Side-chain substitutions in a minibinder against N-alpha-acetyltransferase 20

The starting design was a 73-residue, four-helix minibinder that sat against N-alpha-acetyltransferase 20 mainly through its second and third helices. The structures and binding changes described here are a model's predictions, not measurements.

Target: MTTLRPFTCDDLFKFNNVNFDPLTETYGLSFYTQYLAKWPEYFQLAESPSGQIMGYIMGKVEGHLDNWHGHVTALTVSPDYRRLGLAALLMSFLEDISEKKRAYFVDLFVRKSNQVAINMYTNLGYIIYRTILEYYSGDQDEDAYDMRKALSRDVNKKSVIPYTQPITMRELRRQMRHDH

Starting binder: SAEEQLQEILDFVKELPDEQLSIATLLAAAFSFANGGDDTFTHNVNDYVNDGDKKGLIKFIQKELDEEKEANQ

Predicted structure:
Amino acid sequence: MTTLRPFTCDDLFKFNNVNFDPLTETYGLSFYTQYLAKWPEYFQLAESPSGQIMGYIMGKVEGHLDNWHGHVTALTVSPDYRRLGLAALLMSFLEDISEKKRAYFVDLFVRKSNQVAINMYTNLGYIIYRTILEYYSGDQDEDAYDMRKALSRDVNKKSVIPYTQPITMRELRRQMRHDH
Amino acid sequence: SAEEQLQEILDFVKELPDEQLSIATLLAAAFSFANGGDDTFTHNVNDYVNDGDKKGLIKFIQKELDEEKEANQ
Repeated sequence: MTTLRPFTCDDLFKFNNVNFDPLTETYGLSFYTQYLAKWPEYFQLAESPSGQIMGYIMGKVEGHLDNWHGHVTALTVSPDYRRLGLAALLMSFLEDISEKKRAYFVDLFVRKSNQVAINMYTNLGYIIYRTILEYYSGDQDEDAYDMRKALSRDVNKKSVIPYTQPITMRELRRQMRHDH
Repeated sequence: SAEEQLQEILDFVKELPDEQLSIATLLAAAFSFANGGDDTFTHNVNDYVNDGDKKGLIKFIQKELDEEKEANQ
């Protein structure tokens, strides 16, 4: 029986067979409390009946005016628990919180070559809104798709009209900093 | 410092069992938040984690650490 619940500081100790002592001496637990204090409802954990972490979603709400939106910072499902619809469940929770926050849309970034993930998000109602050049680093850099799903506040679906011009990382970072 | 934190993350990730690689995403998010960065580092780390690509993840974090070292010169 899978349960969803808010991630808490105690859950760091439930990553449990891993010694966090070197990192707690360097970072301290304050890193995680700072994130949790800002977006507490956007960090959800899927837990098995035995208390194993099956996956989680981390997100936030950000933006200004009609750019007020939910964002998926990370979505992770343990390989042992894939094919149970857990990714869809975690995404649905983030979408519901974003609706409660009166967001216009939810967005996420996905590697352009990751057809499995693109298909999954498409089946969840996301569309490719734009391309972000060289967002992902590796042996060779790779573009990202910025995928969006309009929420009920976006009555006219303006947030999901595709933006055909690819953007650079410089332009993306400028938009995120709101330096207008 | 960001350099010291990246080195610790790299060393920690090298010792992670493959089935617990998802911890790397949590560390990346905490690092990015503490250092005022955008989500780019976290998104890259999470992508390697979701692919189960520990070798690629280590290489990516090493690249980021090398860039941070160069910036501090």

The binder's first two helices covered a largely hydrophobic target surface that included Phe15, Phe20, Leu23, Tyr27 and Tyr56. Helix 3 made more polar contacts, along target residues Thr73 to Thr76 and the loop from Tyr135 to Ser137, while binder Asp38, Asp39 and Asp47 paired with basic target residues.

The first mutant combined T25L, F33E and H43D. Binder Thr25 had grazed target Tyr56, Phe33 had rested against target Gln34, Tyr35 and Lys38, and His43 had hydrogen-bonded to target Tyr135 and the Thr73 backbone. Predicted binding after these substitutions was weaker, so the starting design was retained. No reliable pose emerged. Putting carboxylates where two rings had packed was probably costly, though no single substitution could be blamed.

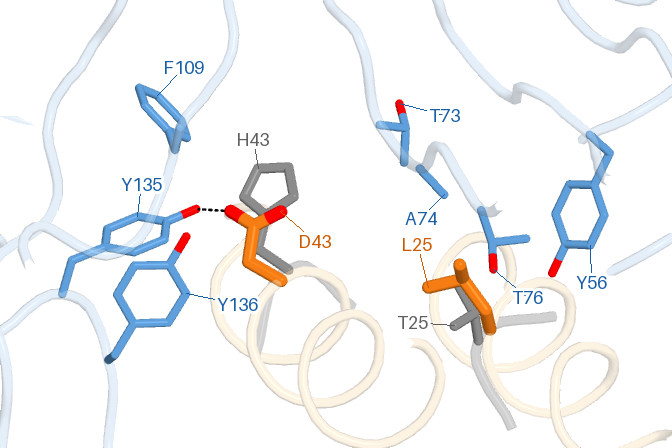
H43D and T25L, with old side chains in gray, new ones in orange, and target residues including Tyr56, Thr73 and Tyr135 in blue. The close-ups each come from a single predicted structure, whose polar contacts are dashed; the text counts only contacts that most of the models share.

Next, L26P replaced a helix 2 leucine that lay against target Phe15, Phe43 and Tyr56. The substitution was predicted to strengthen binding, and this mutant became the running best. Pro26 took over from binder Ala29 in touching target Met58, binder Ile23 reached target Leu12, and binder Thr25 gained a hydrogen bond to target Tyr56. Proline usually strains a helix, but here its compact ring may have let the helix settle differently.

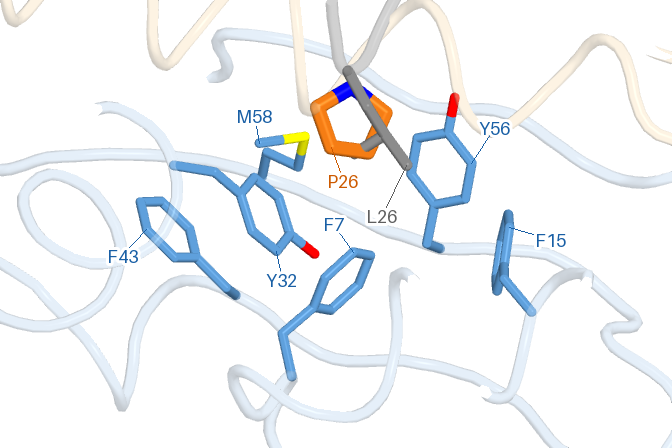
L26P among target Phe15, Phe43, Tyr56 and Met58.

T40H changed a helix 3 threonine that touched target Tyr135 and hydrogen-bonded to it through the binder backbone. Once it was introduced, the design became a far weaker binder in the model, and it was set aside. The complex could not be placed with confidence, leaving the cause unclear.

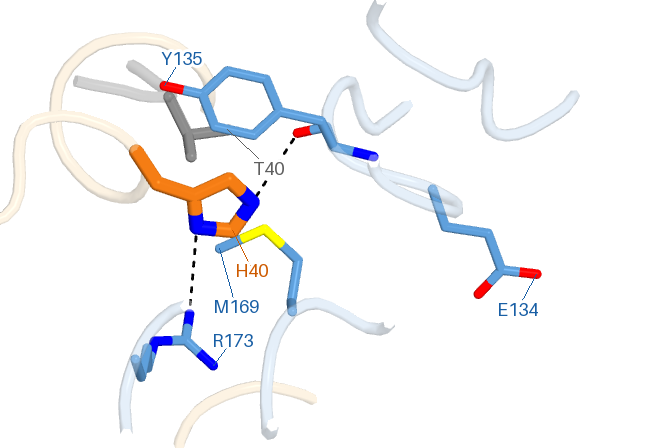
T40H near target Tyr135, Met169 and Arg173.

T25I removed the helix 2 hydroxyl at the position now hydrogen-bonded to target Tyr56. Predicted binding dropped, and threonine stayed. The isoleucine touched target Tyr56 and Thr76, but the bond to Tyr56 was gone, as was the one from binder Asn46 to target Thr76. Extra hydrophobic contact apparently did not repay those polar losses.

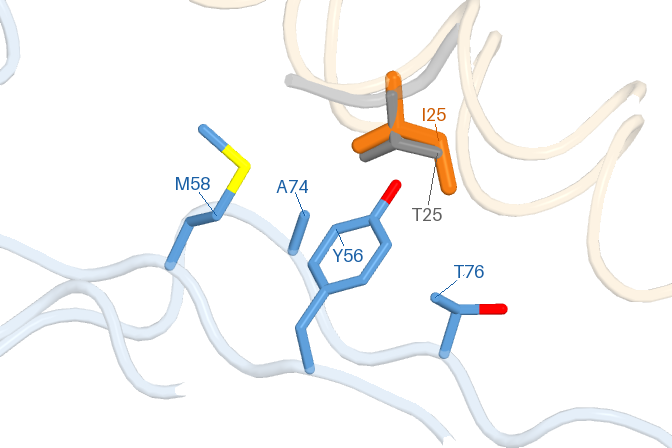
T25I beside target Tyr56, Ala74 and Thr76.

F12V, E15R and N46D came together. In helix 1, Phe12 had touched target Tyr27 and Glu15 target Leu23, while Asn46 in helix 3 had hydrogen-bonded to target Thr76. All told, this mutant was predicted to bind far more weakly and was discarded. It gave no dependable pose, so lost aromatic bulk, the charge reversal and the new carboxylate all remained possible causes.

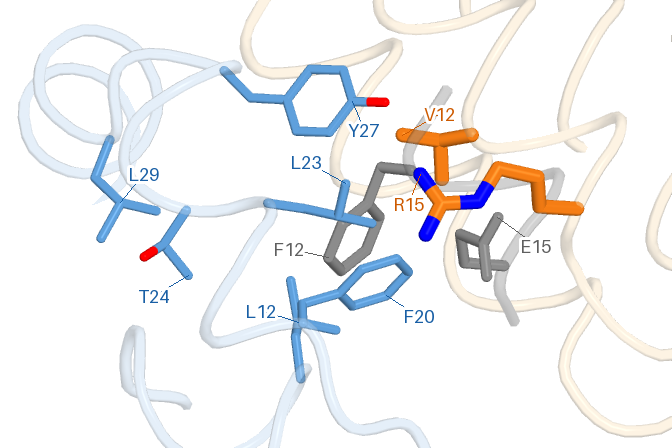
F12V and E15R with target Phe20, Leu23 and Tyr27.

T25R put a long, charged side chain in place of the threonine bonded to target Tyr56. Computed affinity declined sharply relative to the running best, which stood. The binding geometry was uncertain, but together with the isoleucine result, this suggested a site suited to a small polar residue.

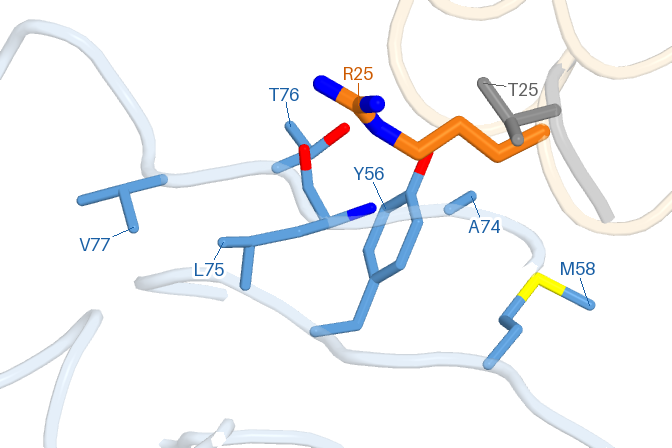
T25R laid onto the earlier design's pose, near target Tyr56, Met58 and Thr76.

L16I altered a binder loop residue that had no consistent contact with the target. Predicted binding afterward was about the same, and leucine was kept. Isoleucine found no steady partner either, as one might expect of a conservative swap outside the contact surface.

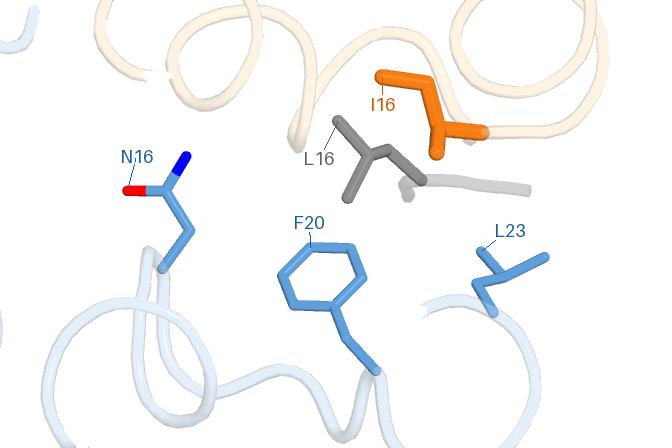
L16I with target Asn16, Phe20 and Leu23.

The next mutant carried E15Q, D38L and V49I. Binder Glu15 had touched target Leu23, Asp38 in the loop before helix 3 had formed a salt bridge with target Arg173, and Val49 had brushed target Thr76. The combination was predicted to weaken binding and was not kept. Leu38 lay against target Leu172, Arg173 and Met176, while Gln15 and Ile49 made no lasting contact. Losing the salt bridge was a plausible cause, though it was not tested alone.

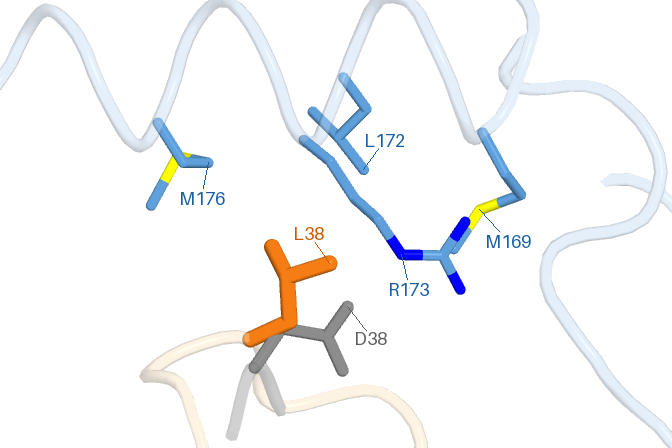
D38L beside target Leu172, Arg173 and Met176.

F33M exchanged the helix 2 ring that rested on target Tyr35, Lys38 and Trp39. With it, the design became a tighter binder in the model and the new running best. Methionine touched the same residues, so the contacts did not explain the gain. Its flexible chain may simply have fitted the aromatic surface more comfortably.

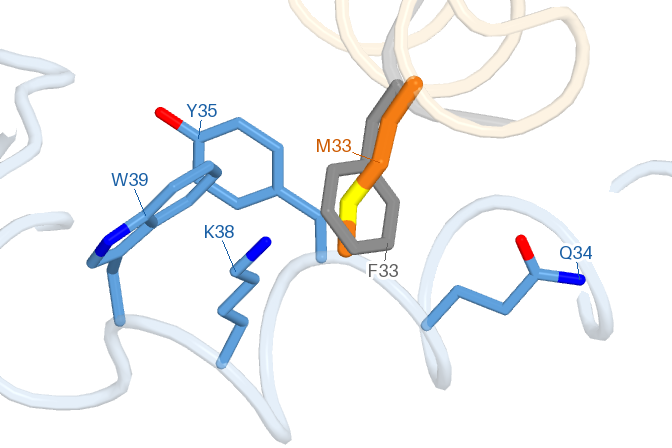
F33M against target Tyr35, Lys38 and Trp39.

F12Y added a hydroxyl to the helix 1 phenylalanine, which by then lay against target Phe20. Modelled binding fell, and phenylalanine stayed. The tyrosine hydrogen-bonded to target Asn16 and touched target Tyr27, but left Phe20. The hydroxyl seemed to have drawn the ring away from more useful hydrophobic packing.

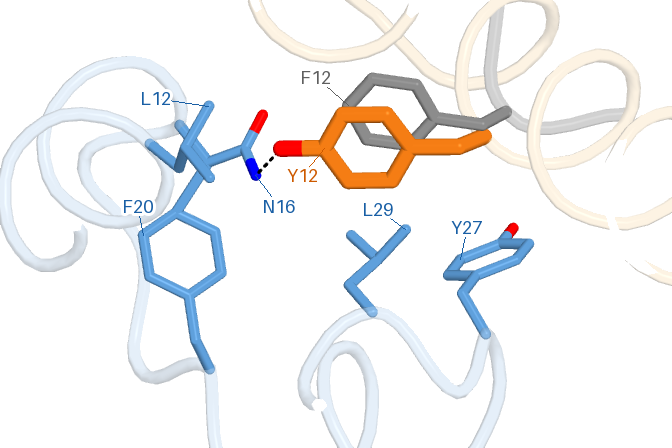
F12Y among target Asn16, Phe20 and Tyr27.

D47A trimmed a helix 3 aspartate that formed a salt bridge with target Arg111 and touched target Tyr136. Overall, the mutant was predicted to bind more strongly, and it was carried forward. Ala47 still touched Tyr136, and binder Asp51 took over the bridge to Arg111. Binder Asn44 also gained a hydrogen bond to the target's Tyr135 backbone, and binder Asn50 met target Thr76. The smaller residue probably let the helix seat better while another carboxylate satisfied the arginine.

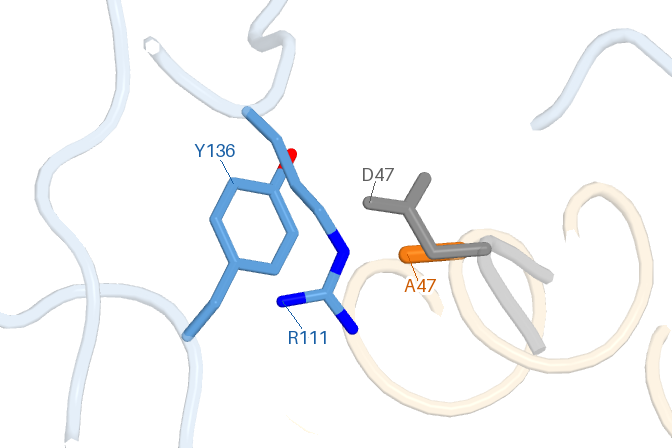
D47A with target Arg111 and Tyr136.

Q5M, T40H and E67K were then made together. Gln5 in helix 1 had touched target Phe31, binder Thr40 had leaned on target Tyr135, and Glu67 in helix 4 had no regular partner. In silico, affinity improved over the running best, and all three were kept. Met5 spread across target Tyr27, Phe31 and Tyr32, and His40 touched target Tyr135 and Met169 while hydrogen-bonding to the Tyr135 backbone. Lys67 remained unengaged, although binder Lys63 gained a hydrogen bond to target Ser137. Broader packing may have helped, but the credit could not be divided. Since T40H alone had fared badly on an earlier design, its effect appeared to depend on the surrounding sequence.

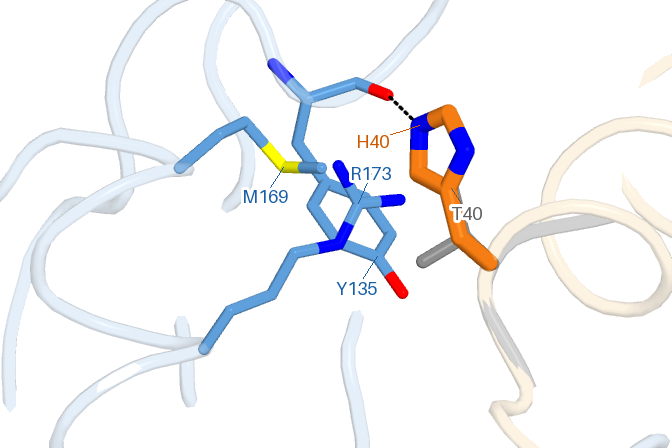
T40H alongside target Tyr135, Met169 and Arg173.

N46T shortened a helix 3 residue that touched target Ala74 and hydrogen-bonded to target Thr76 and the Leu75 backbone. Given this substitution, predicted binding dropped, so asparagine stayed. Threonine kept only the Ala74 contact, and binder Asn50 lost its packing against target Thr76. The amide's reach was probably needed for those hydrogen bonds.

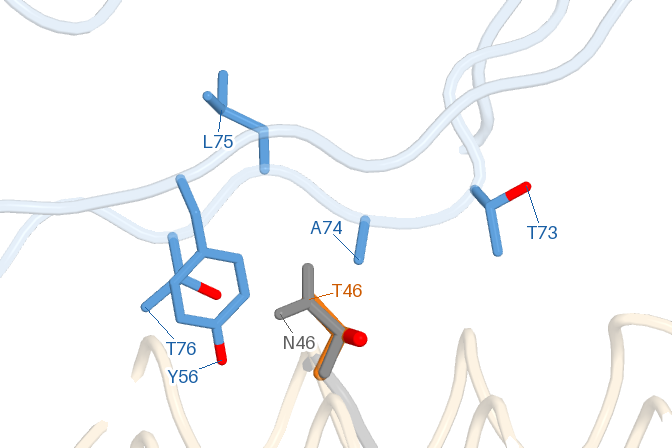
N46T near target Ala74, Leu75 and Thr76.

V49Y placed a large ring in helix 3 where valine had only skimmed target Thr76. The mutant was expected to bind far more weakly and was dropped. Tyr49 did pack against Thr76, and new contacts appeared along helices 1 and 2, but binder Thr25 lost both its hydrogen bond and its packing with target Tyr56. The added bulk likely shifted the binder on the target.

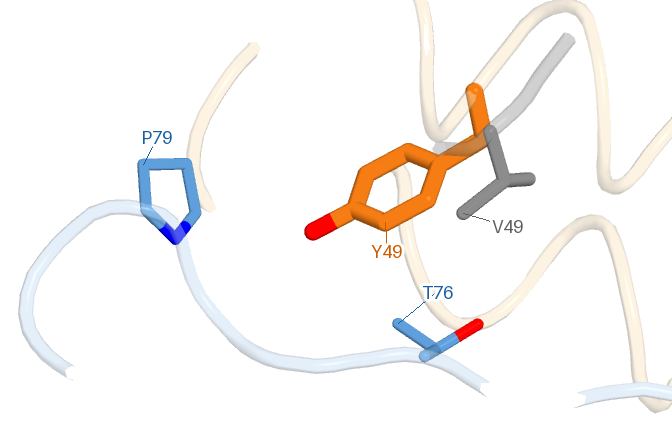
V49Y with target Thr76 and Pro79.

Q20E put a charge on a binder loop residue that touched target Val18. Computed affinity was on par with the running best, and glutamine was retained. Glu20 only grazed target Asn16, while binder Ser22 gained a hydrogen bond to that residue, perhaps offsetting the lost packing.

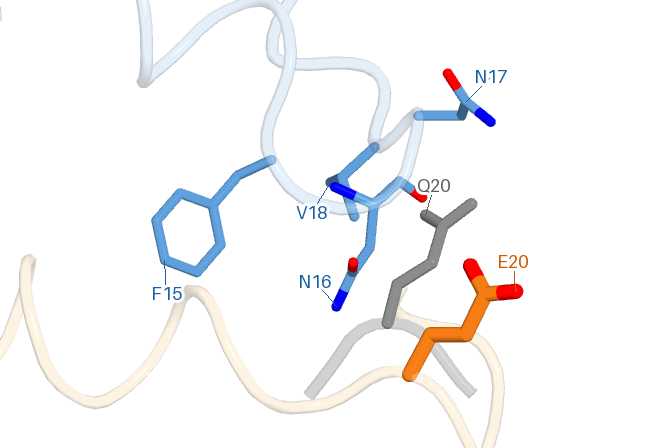
Q20E near target Asn16 and Val18.

The best design overall carried Q5M, L26P, F33M, T40H, D47A and E67K. It was predicted to bind far better than the starting design, with a confidently modelled interface.

Final binder: SAEEMLQEILDFVKELPDEQLSIATPLAAAFSMANGGDDHFTHNVNAYVNDGDKKGLIKFIQKELDKEKEANQ

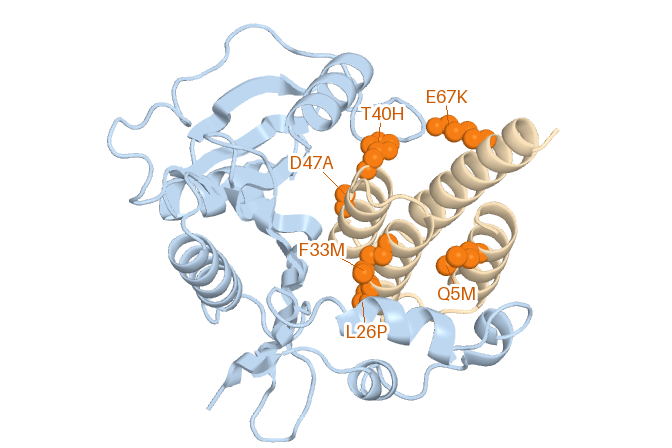
The whole final complex, with the target in pale blue, the binder in pale orange and the side chains that differ from the start as orange spheres.

Against the target's aromatic surface, the predictions favored nonpolar binder side chains that fitted without being especially large: proline at 26, methionine at 33, and phenylalanine over tyrosine at 12, with Ile23 and Leu27 packing alongside. Met5 and His40 made broader contacts than the residues they replaced, but were favored only as part of a group. Around target Tyr56 and Thr73 to Thr76, the preference was for hydrogen bonding, from a small threonine at binder position 25 and an asparagine at 46. In the final model, binder His43 and Asn44 held the target's Tyr135 loop, and binder Glu8 bonded to the target backbone from Glu25 to Tyr27.

The predictions also favored alanine at binder position 47, in a design where Asp38, Asp39, Asp51 and Lys59 paired with target Arg173, Lys60, Arg111 and Asp139, respectively. They argued against larger side chains at binder positions 25 and 49, against shortening Asn46 and, less certainly, against trading the Asp38 salt bridge for hydrophobic contact or placing acids at 33 and 43.